The target is an antitoxin SocA-like Panacea domain-containing protein from Mycoplasmatota.

Target sequence: MIMYKKYSYKDISDWFLAKESMTHKKLQKLTYYAEAWSWALLKHGILNDTAFQAWIHGPVSPELWEVYKNYGWNDIPKKDLRNDYLFDEKTLDVLDAVWTTYGQKSGYELECLSHSEDPWKKARNGLLEFQPSNNVINSEDMKIYYISIYNGD

Starting minibinder: MKLVKLSFSKEEIEELKEIAEENGNEELFEKIEELIKEPLGGVPEDEEEEYRKKTLKSIKFALKDPENSESNYIQIEYFLREGR

Predicted structure:
């Protein structure tokens, strides 16, 4: 049996914050895409202490929300120290790909993008756009959807 | 872009209170009432009315759903703090 190394949401989100300061909303979406693309590219998740829920504003880790909610709409400061040394090479490759693909987008743009994608939409399960939900976004849905994008479907 | 703070009328707050009373969810109403008093995130001035209406609908839904009050409060808090 192969045991895949997984990481805390804090370690993954800190990796993105070492790139630049950003809003909590952007950090949430980048961390979500890291998990989602790990399912597509590595065939397993990389987070061991959170799951993303289908909130009104797209995928959200409640644990990450609790850490940064007091920033509101303000930027979370950039972290000066990089934490690359924590991650194996395959995980770093996913993080780099996520940053290259999404890092120039705003949190709002990423929220809008996530609203158009099957994993969030399926977890909403027919709820109206103003209805709160703590439904967990299904990892198999992430795997299927993002591999389809990777293959050009 | 100009950002403006959300605000709700006395009439709107009273309606929320009525909904909370009708659904036995006064505790959630009290928490939301206090949250609205805080300096929350702003919204673009030209989007304020639509965002305010969406927020009000979300609060009304949450007040009618007492079994999920804690989860609903957290998402309303996110909605109000993040703005736009």
């Amino acid at each position: 049996m192969i045991m895949y190394k997984k990481y805390s949401y804090k370690d993954i989100s800190d990796w993105f914050l070492a790139k630049e300061s950003m809003t909590h909303k952007k950090l949430q979406k980048l961390t979500y895409y890291a998990e989602a693309w790990s399912w597509a590219l590595l065939k397993h998740g990389i987070l061991n202490d959170t799951a993303f829920q289908a909130w009104i504003h797209g995928p959200v880790s409640p644990e990450l929300w609790e850490v940064y909610k007091n920033y509101g709409w303000n930027d979370i400061p950039k972290k000066d120290l990089r934490n690359d040394y924590l991650f194996d090479e395959k995980t770093l490759d996913v993080l780099d790909a996520v940053w290259t693909t999404y890092g120039q987008k705003s949190g709002y743009e990423l929220e809008c993008l996530s609203h158009s994608e099957d994993p969030w939409k399926k977890a909403r399960n027919g709820l109206l756009e103003f209805q709160p939900s703590n439904n967990v976004i299904n990892s198999e849905d992430m795997k299927i959807y993002y591999i389809s994008i990777y293959n050009g479907d | 872009m100009k950002l403006v703070k959300l605000s709700f009328s006395k009439e709107e707050i009273e309606e929320l209170k009525e909904i909370a009373e009708e659904n036995g969810n006064e505790e959630l109403f009290e928490k939301i009432e206090e949250l609205i008093k805080e300096p929350l995130g702003g919204v673009p001035e030209d989007e304020e009315e639509e965002y305010r209406k969406k927020t009000l609908k979300s609060i009304k839904f949450a007040l009618k759903d007492p079994e999920n009050s804690e989860s609903n409060y957290i998402q309303i808090e996110y909605f109000l703090r993040e703005g736009r």

However plausible they look, the structures and binding effects described here are predictions, and none has been measured.

## Mutant 1: positions 78 and 79

Binder helix 4 takes two mutations, Y to I at position 78 and F to T at position 79. Y78 lies against target H24, W55, H57, V60 and W65, and F79 leans on H57.

The modelled interaction gets stronger, making this the current lead. In a shifted pose, I78 keeps only W55 and H57, while T79 hydrogen-bonds to H57 through both side chain and backbone and touches target F130. A polar partner may suit that histidine, though neither mutation can be credited alone.

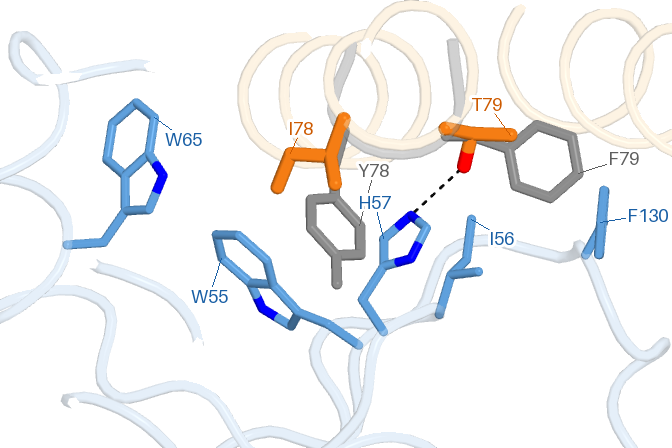
Y to I at position 78 and F to T at position 79 near target W55, H57 and F130, with old side chains gray, new ones orange and target residues blue. Here and below, any dashes link polar atoms that lie close in one sampled model; only those that persist from model to model count as bonds in the text.

## Mutant 2: positions 71, 72 and 75

This mutant combines S to Y at position 71, N to V at position 72 and Q to W at position 75. S71 hydrogen-bonds to target N134, and N72 touches P132. Q75 nestles among target W55, I56 and P132, hydrogen-bonding to the backbones of I56 and S133.

The predicted loss is large, and no reliable pose emerges. Bulky rings probably fit poorly where these polar side chains sit.

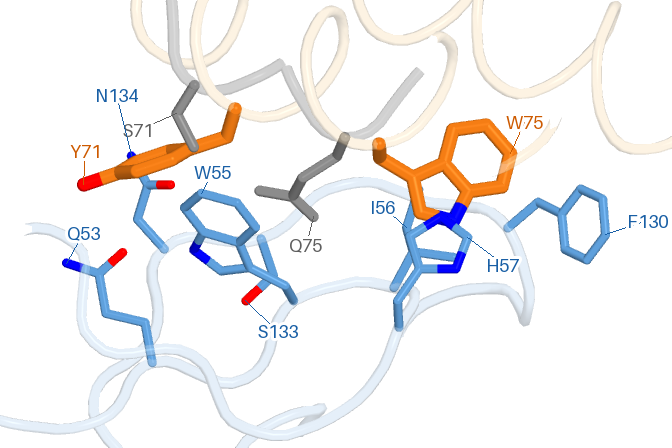
Q to W at position 75 and S to Y at position 71, overlaid on the earlier pose near target W55, S133 and N134.

## Mutant 3: position 75

Q to D at position 75 alters only the glutamine that bridges the target backbone at I56 and S133.

This is expected to reduce affinity sharply, and the binder cannot be placed with confidence. Aspartate is shorter and charged, and may be unable to keep that bridge with the current lead's neighboring side chains.

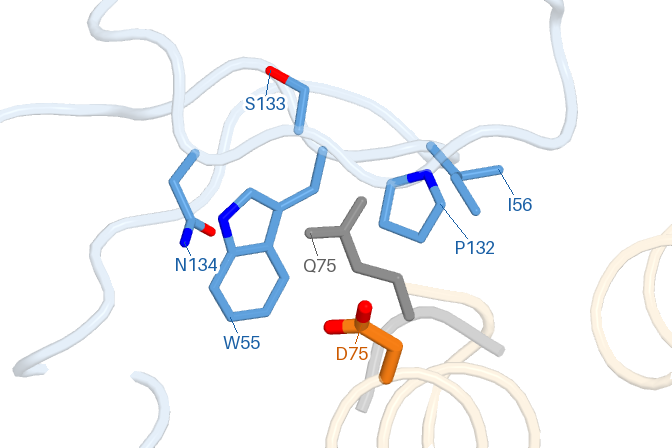
Q to D at position 75, beside target W55, I56 and S133.

## Mutant 4: positions 58 and 82

S to Y at position 58 comes with E to L at position 82. S58, on binder helix 3, hydrogen-bonds to the backbone of target F130. E82 forms a salt bridge with target K25 and touches W73, but sits near the like-charged E111.

The pair is computed to be strongly unfavorable, leaving the pose uncertain. Crowding at F130 or the missing salt bridge could be responsible.

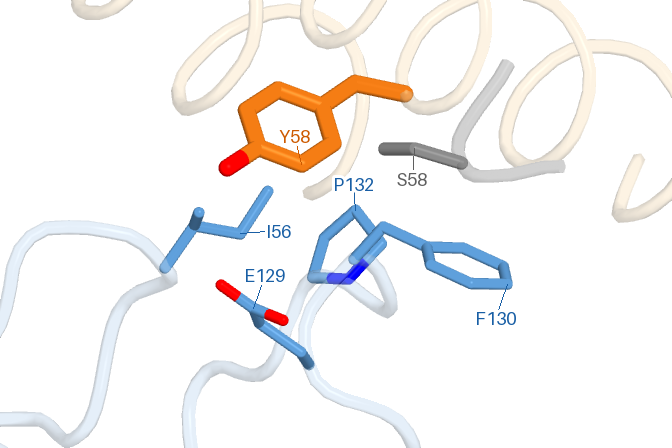
S to Y at position 58, near target E129, F130 and P132.

## Mutant 5: position 82

With E to V at position 82, a small hydrophobic group replaces the acid paired with target K25.

The modelled interaction gets weaker. V82 finds no lasting contact, so in this setting it seems to give up the salt bridge for nothing in return.

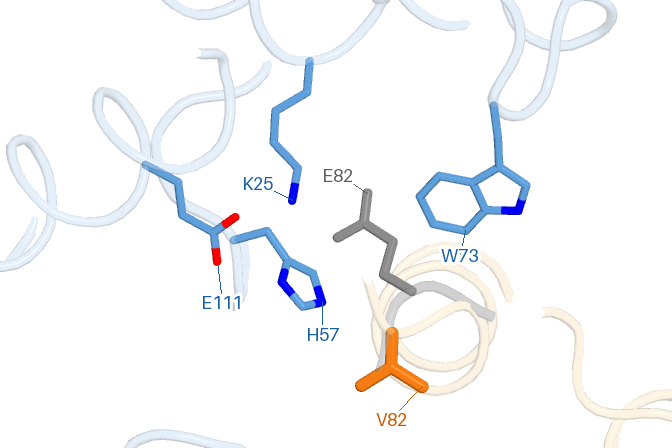
E to V at position 82, with target K25, W73 and E111.

## Mutant 6: positions 61, 70 and 81

Here the mutations are F to Y at position 61, E to I at position 70 and R to P at position 81. F61 rests on target Q131, E70 lies near the target's acidic E66, and R81 touches target W73.

A large loss is predicted, with no dependable pose. Proline may disrupt helix 4, but its effect is not isolated.

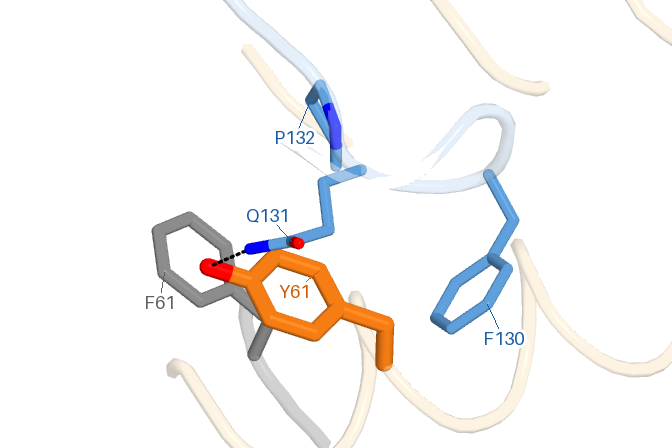
F to Y at position 61, beside target F130, Q131 and P132.

## Mutant 7: positions 54 and 82

K to E at position 54 accompanies E to V at position 82. K54 forms a salt bridge with target E129 and lies against F130, while E82 pairs with target K25.

The combination is computed to be unfavorable. The pose moves, leaving E54 just grazing F130 and V82 against K25. That packing apparently does not repay the lost charge pairs.

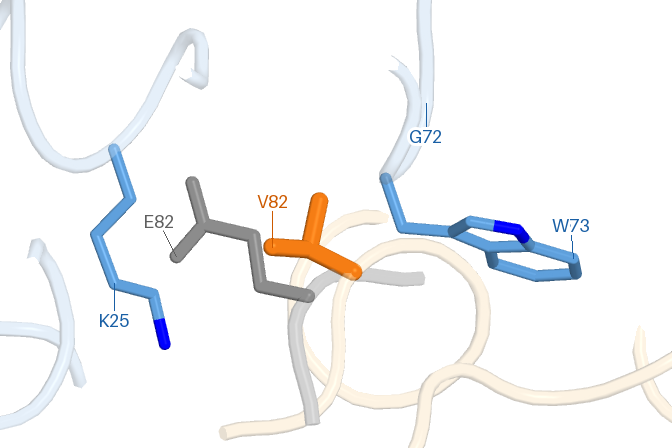
E to V at position 82 near target K25 and W73, with the old binder overlaid on the new pose.

## Mutant 8: positions 54 and 75

K to R at position 54 is paired with Q to L at position 75. The lysine is the partner of target E129, and the glutamine holds the target backbone at I56 and S133.

Affinity is expected to fall steeply, and no convincing pose is found. Arginine keeps the positive charge, so suspicion falls more on leucine.

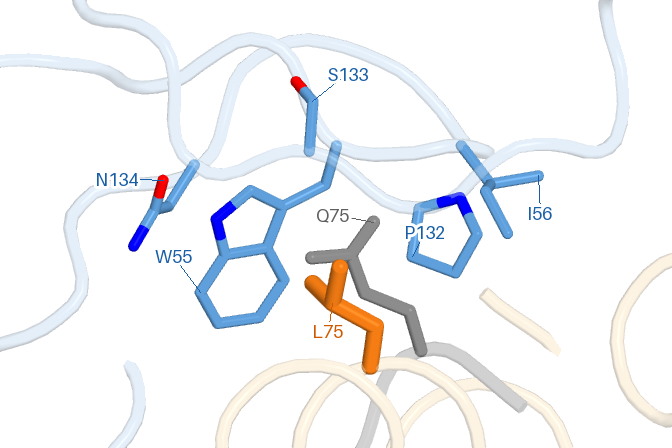
Q to L at position 75, among target W55, I56, P132 and S133.

## Mutant 9: position 75

Q to L at position 75 now appears alone, in the niche formed by target W55, I56, P132 and S133.

Again the predicted loss is large and the pose unresolved, so leucine is sufficient for that result. It is close to glutamine in size, which suggests that the site needs side-chain hydrogen bonds.

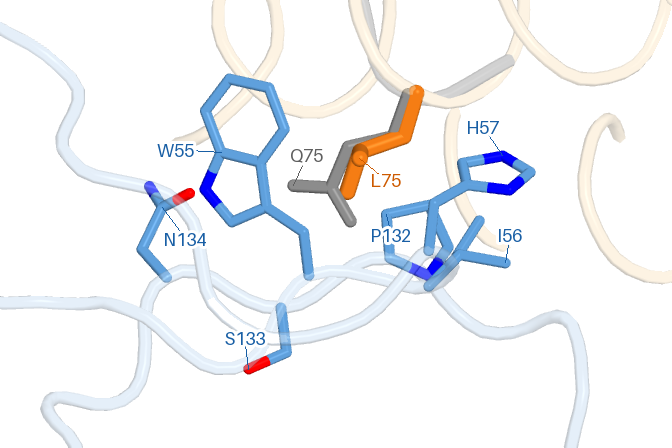
Q to L at position 75, overlaid on the earlier pose near target I56, H57 and S133.

## Mutant 10: position 74

I to L at position 74 moves the branch point of a side chain touching target W55 and W65.

This is expected to enhance affinity, and L74 joins I78 and T79 in the current lead. Leucine touches only W55, but the binder resettles, bringing its F61, S71 and Q75 against target P132, N134 and S133, respectively. Binder E70 also leaves the vicinity of target E66. The benefit probably comes from this better seating.

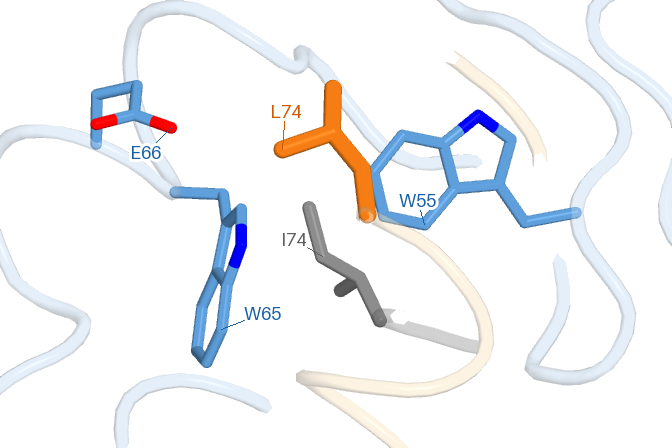
I to L at position 74, with target W55, W65 and E66.

## Mutant 11: positions 61, 75 and 78

The mutations are F to Q at position 61, Q to H at position 75 and I to Y at position 78. In the current lead, F61 covers target Q131 and P132, Q75 bonds to target I56 and S133, and I78 touches target W55 and W65.

The modelled interaction gets much weaker. Q61 only brushes target F130 and Q131, and H75 bonds to S133 and N134 but loses I56. Y78 spreads over target H24, W55, H57, V60 and W65, so the cost more likely lies at the other two positions.

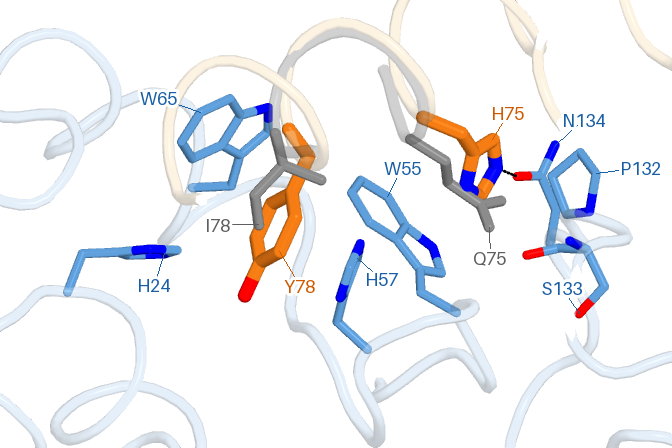
Q to H at position 75 and I to Y at position 78, near target W55, H57, W65 and S133.

## Mutant 12: positions 74 and 79

L to M at position 74 goes with T to N at position 79. L74 touches target W55, and T79 hydrogen-bonds to target H57.

Predicted affinity is essentially unchanged, and the current lead stays. M74 keeps W55 and reaches target E66, while N79 preserves the bond to H57. Each seems to do its predecessor's job.

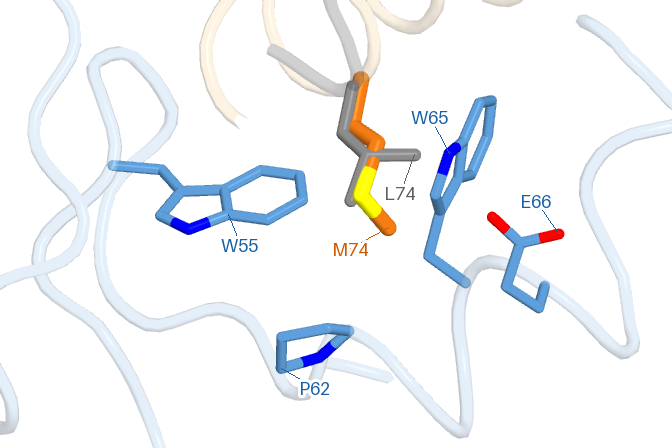
L to M at position 74, beside target W55, W65 and E66.

## Mutant 13: positions 61, 82 and 84

This mutant carries F to N at position 61, E to Y at position 82 and R to W at position 84. F61 sits on target Q131 and P132, E82 now bonds to target H24 and touches W65, and R84 bonds to target Y108.

The set is computed to be highly unfavorable, with no trustworthy pose. Losing the ring at 61 may hurt, as may the added bulk near the binder's C-terminus.

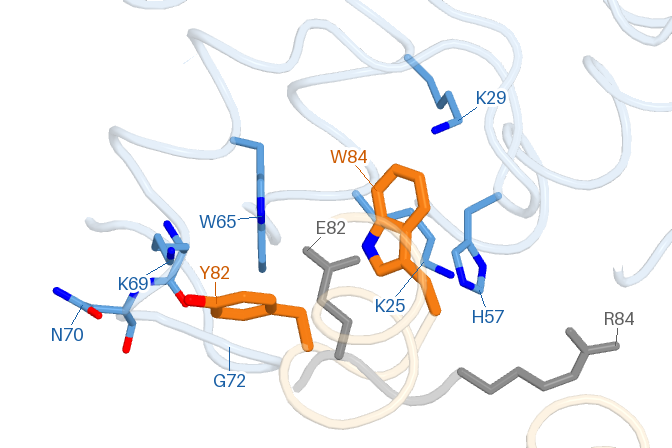
R to W at position 84 and E to Y at position 82, overlaid on the earlier pose near target K25, W65 and K69.

## Mutant 14: positions 3 and 83

L to A at position 3 trims a binder strand residue touching target W73, and G to A at position 83 enlarges a loop residue that skims target K25.

A large predicted loss follows. Neither alanine holds a contact, and in the shifted pose binder K54 no longer lies against target E129. Either the leucine's packing or the glycine's backbone freedom may matter.

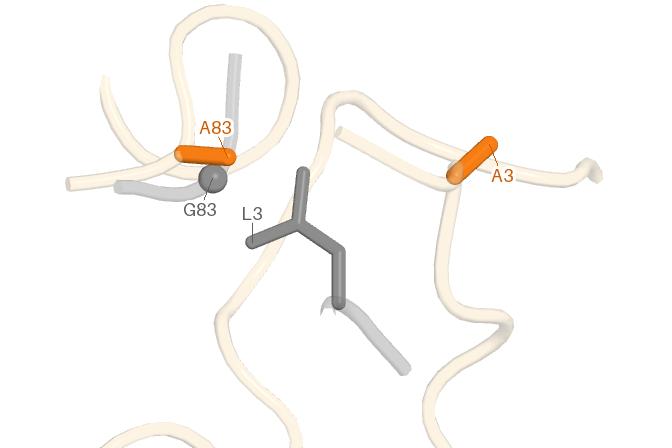
L to A at position 3 and G to A at position 83, with no target residue near enough to draw.

## Mutant 15: positions 54 and 82

K to T at position 54 replaces the partner of target E129, and E to F at position 82 replaces the acid against target H24 and W65.

Together they are expected to reduce affinity greatly, and the binder's placement is unclear. A broken salt bridge and an oversized ring at 82 are both plausible causes.

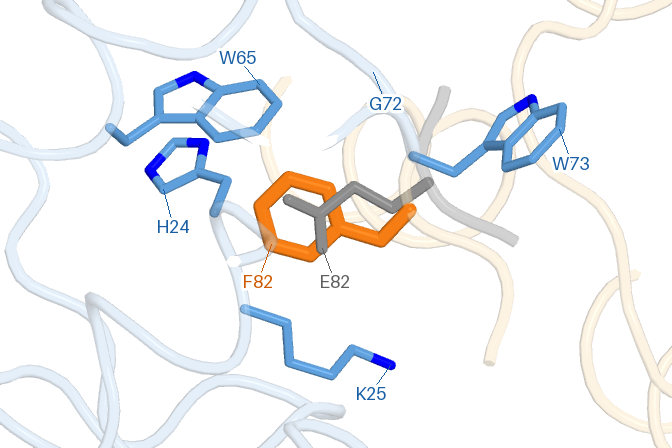
E to F at position 82, with target H24, K25 and W65.

## Mutant 16: positions 54, 58 and 84

K to R at position 54, S to A at position 58 and R to Q at position 84 come together. The old residues engage target E129, the F130 backbone and Y108, respectively.

The modelled interaction weakens markedly as the pose shifts. R54 pairs with target E111, A58 touches F130 without a hydrogen bond, and Q84 moves among target H24, K25, W55 and H57. Binder E77 loses its salt bridge to target K69. The original polar contacts may keep the binder in register.

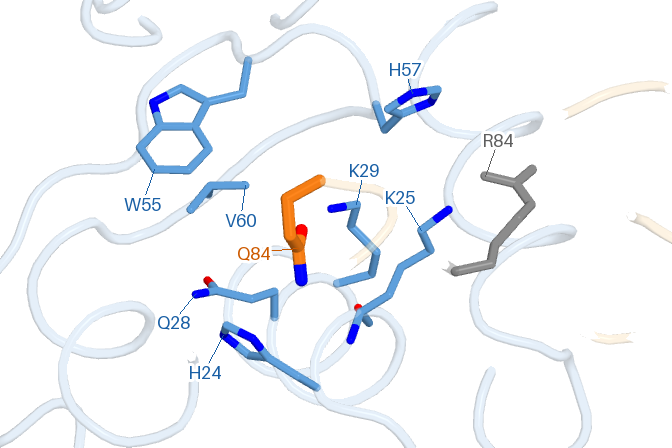
R to Q at position 84 near target H24, K25, W55 and H57, with the old binder overlaid on the new pose.

## Mutant 17: positions 75, 78 and 82

Helix 4 takes Q to D at position 75, I to Y at position 78 and E to V at position 82. Q75 bridges target I56 and S133, I78 touches target W55 and W65, and E82 meets target H24 and W65.

The predicted gain is large, and all three mutations enter the current lead. D75 keeps the bonds to both backbone sites, Y78 spans target K25, W55, H57, V60 and W65, and V82 lies against K25 and W65. The backbones of binder L40 and G83 gain hydrogen bonds to target W73 and K25, respectively.

Each of these mutations also occurs in a mutant computed to be unfavorable, so context appears decisive. Perhaps L74 and Y78 seat the helix where the shorter D75 and V82 can reach their partners, but no mutant isolates this.

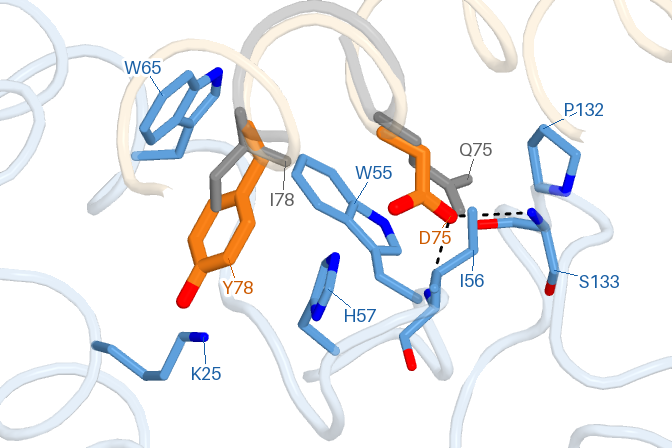
Q to D at position 75 and I to Y at position 78, among target K25, W55, I56, W65 and S133.

## What the predictions favor

Mutant 17 is the best design overall, with a large predicted gain over the start. Its net mutations are I to L at position 74, Q to D at position 75, F to T at position 79 and E to V at position 82.

Final sequence: MKLVKLSFSKEEIEELKEIAEENGNEELFEKIEELIKEPLGGVPEDEEEEYRKKTLKSIKFALKDPENSESNYLDIEYTLRVGR

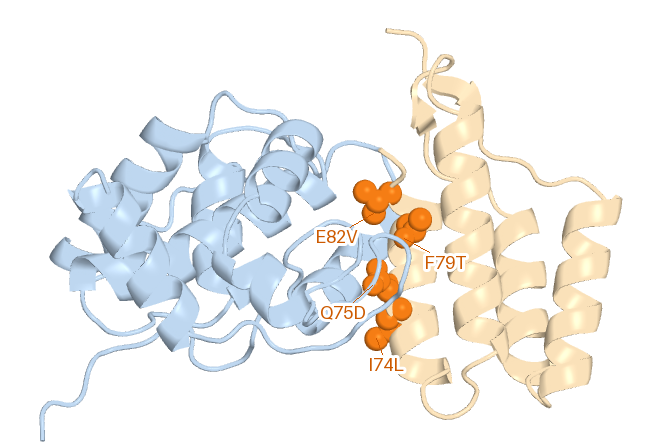
The final complex, with the target pale blue, the binder pale orange and side chains that differ from the start as orange spheres.

The predictions favor a binder that lays helix 4 across target W55, H57 and W65. Position 75 needs a compact polar side chain bonding to the target backbone at I56 and S133: glutamine or, with suitable neighbors, aspartate. Leucine suits position 74, and a small hydrogen-bonding residue suits 79, opposite target H57. Tyrosine at 78 and valine at 82 are favored in combination with L74 and D75.

On helix 3, the favored designs keep K54 for the charge of target E129, S58 for the backbone of target F130, and F61 over target Q131 and P132. They also retain binder L3 against target W73, and G83 and R84 in the tail.

The predictions argue against leucine at 75 and, less directly, against rings at 58, 75 or 82, small polar residues at 61 and proline in helix 4. Short side chains at 75 and 82 are best judged together with their neighbors.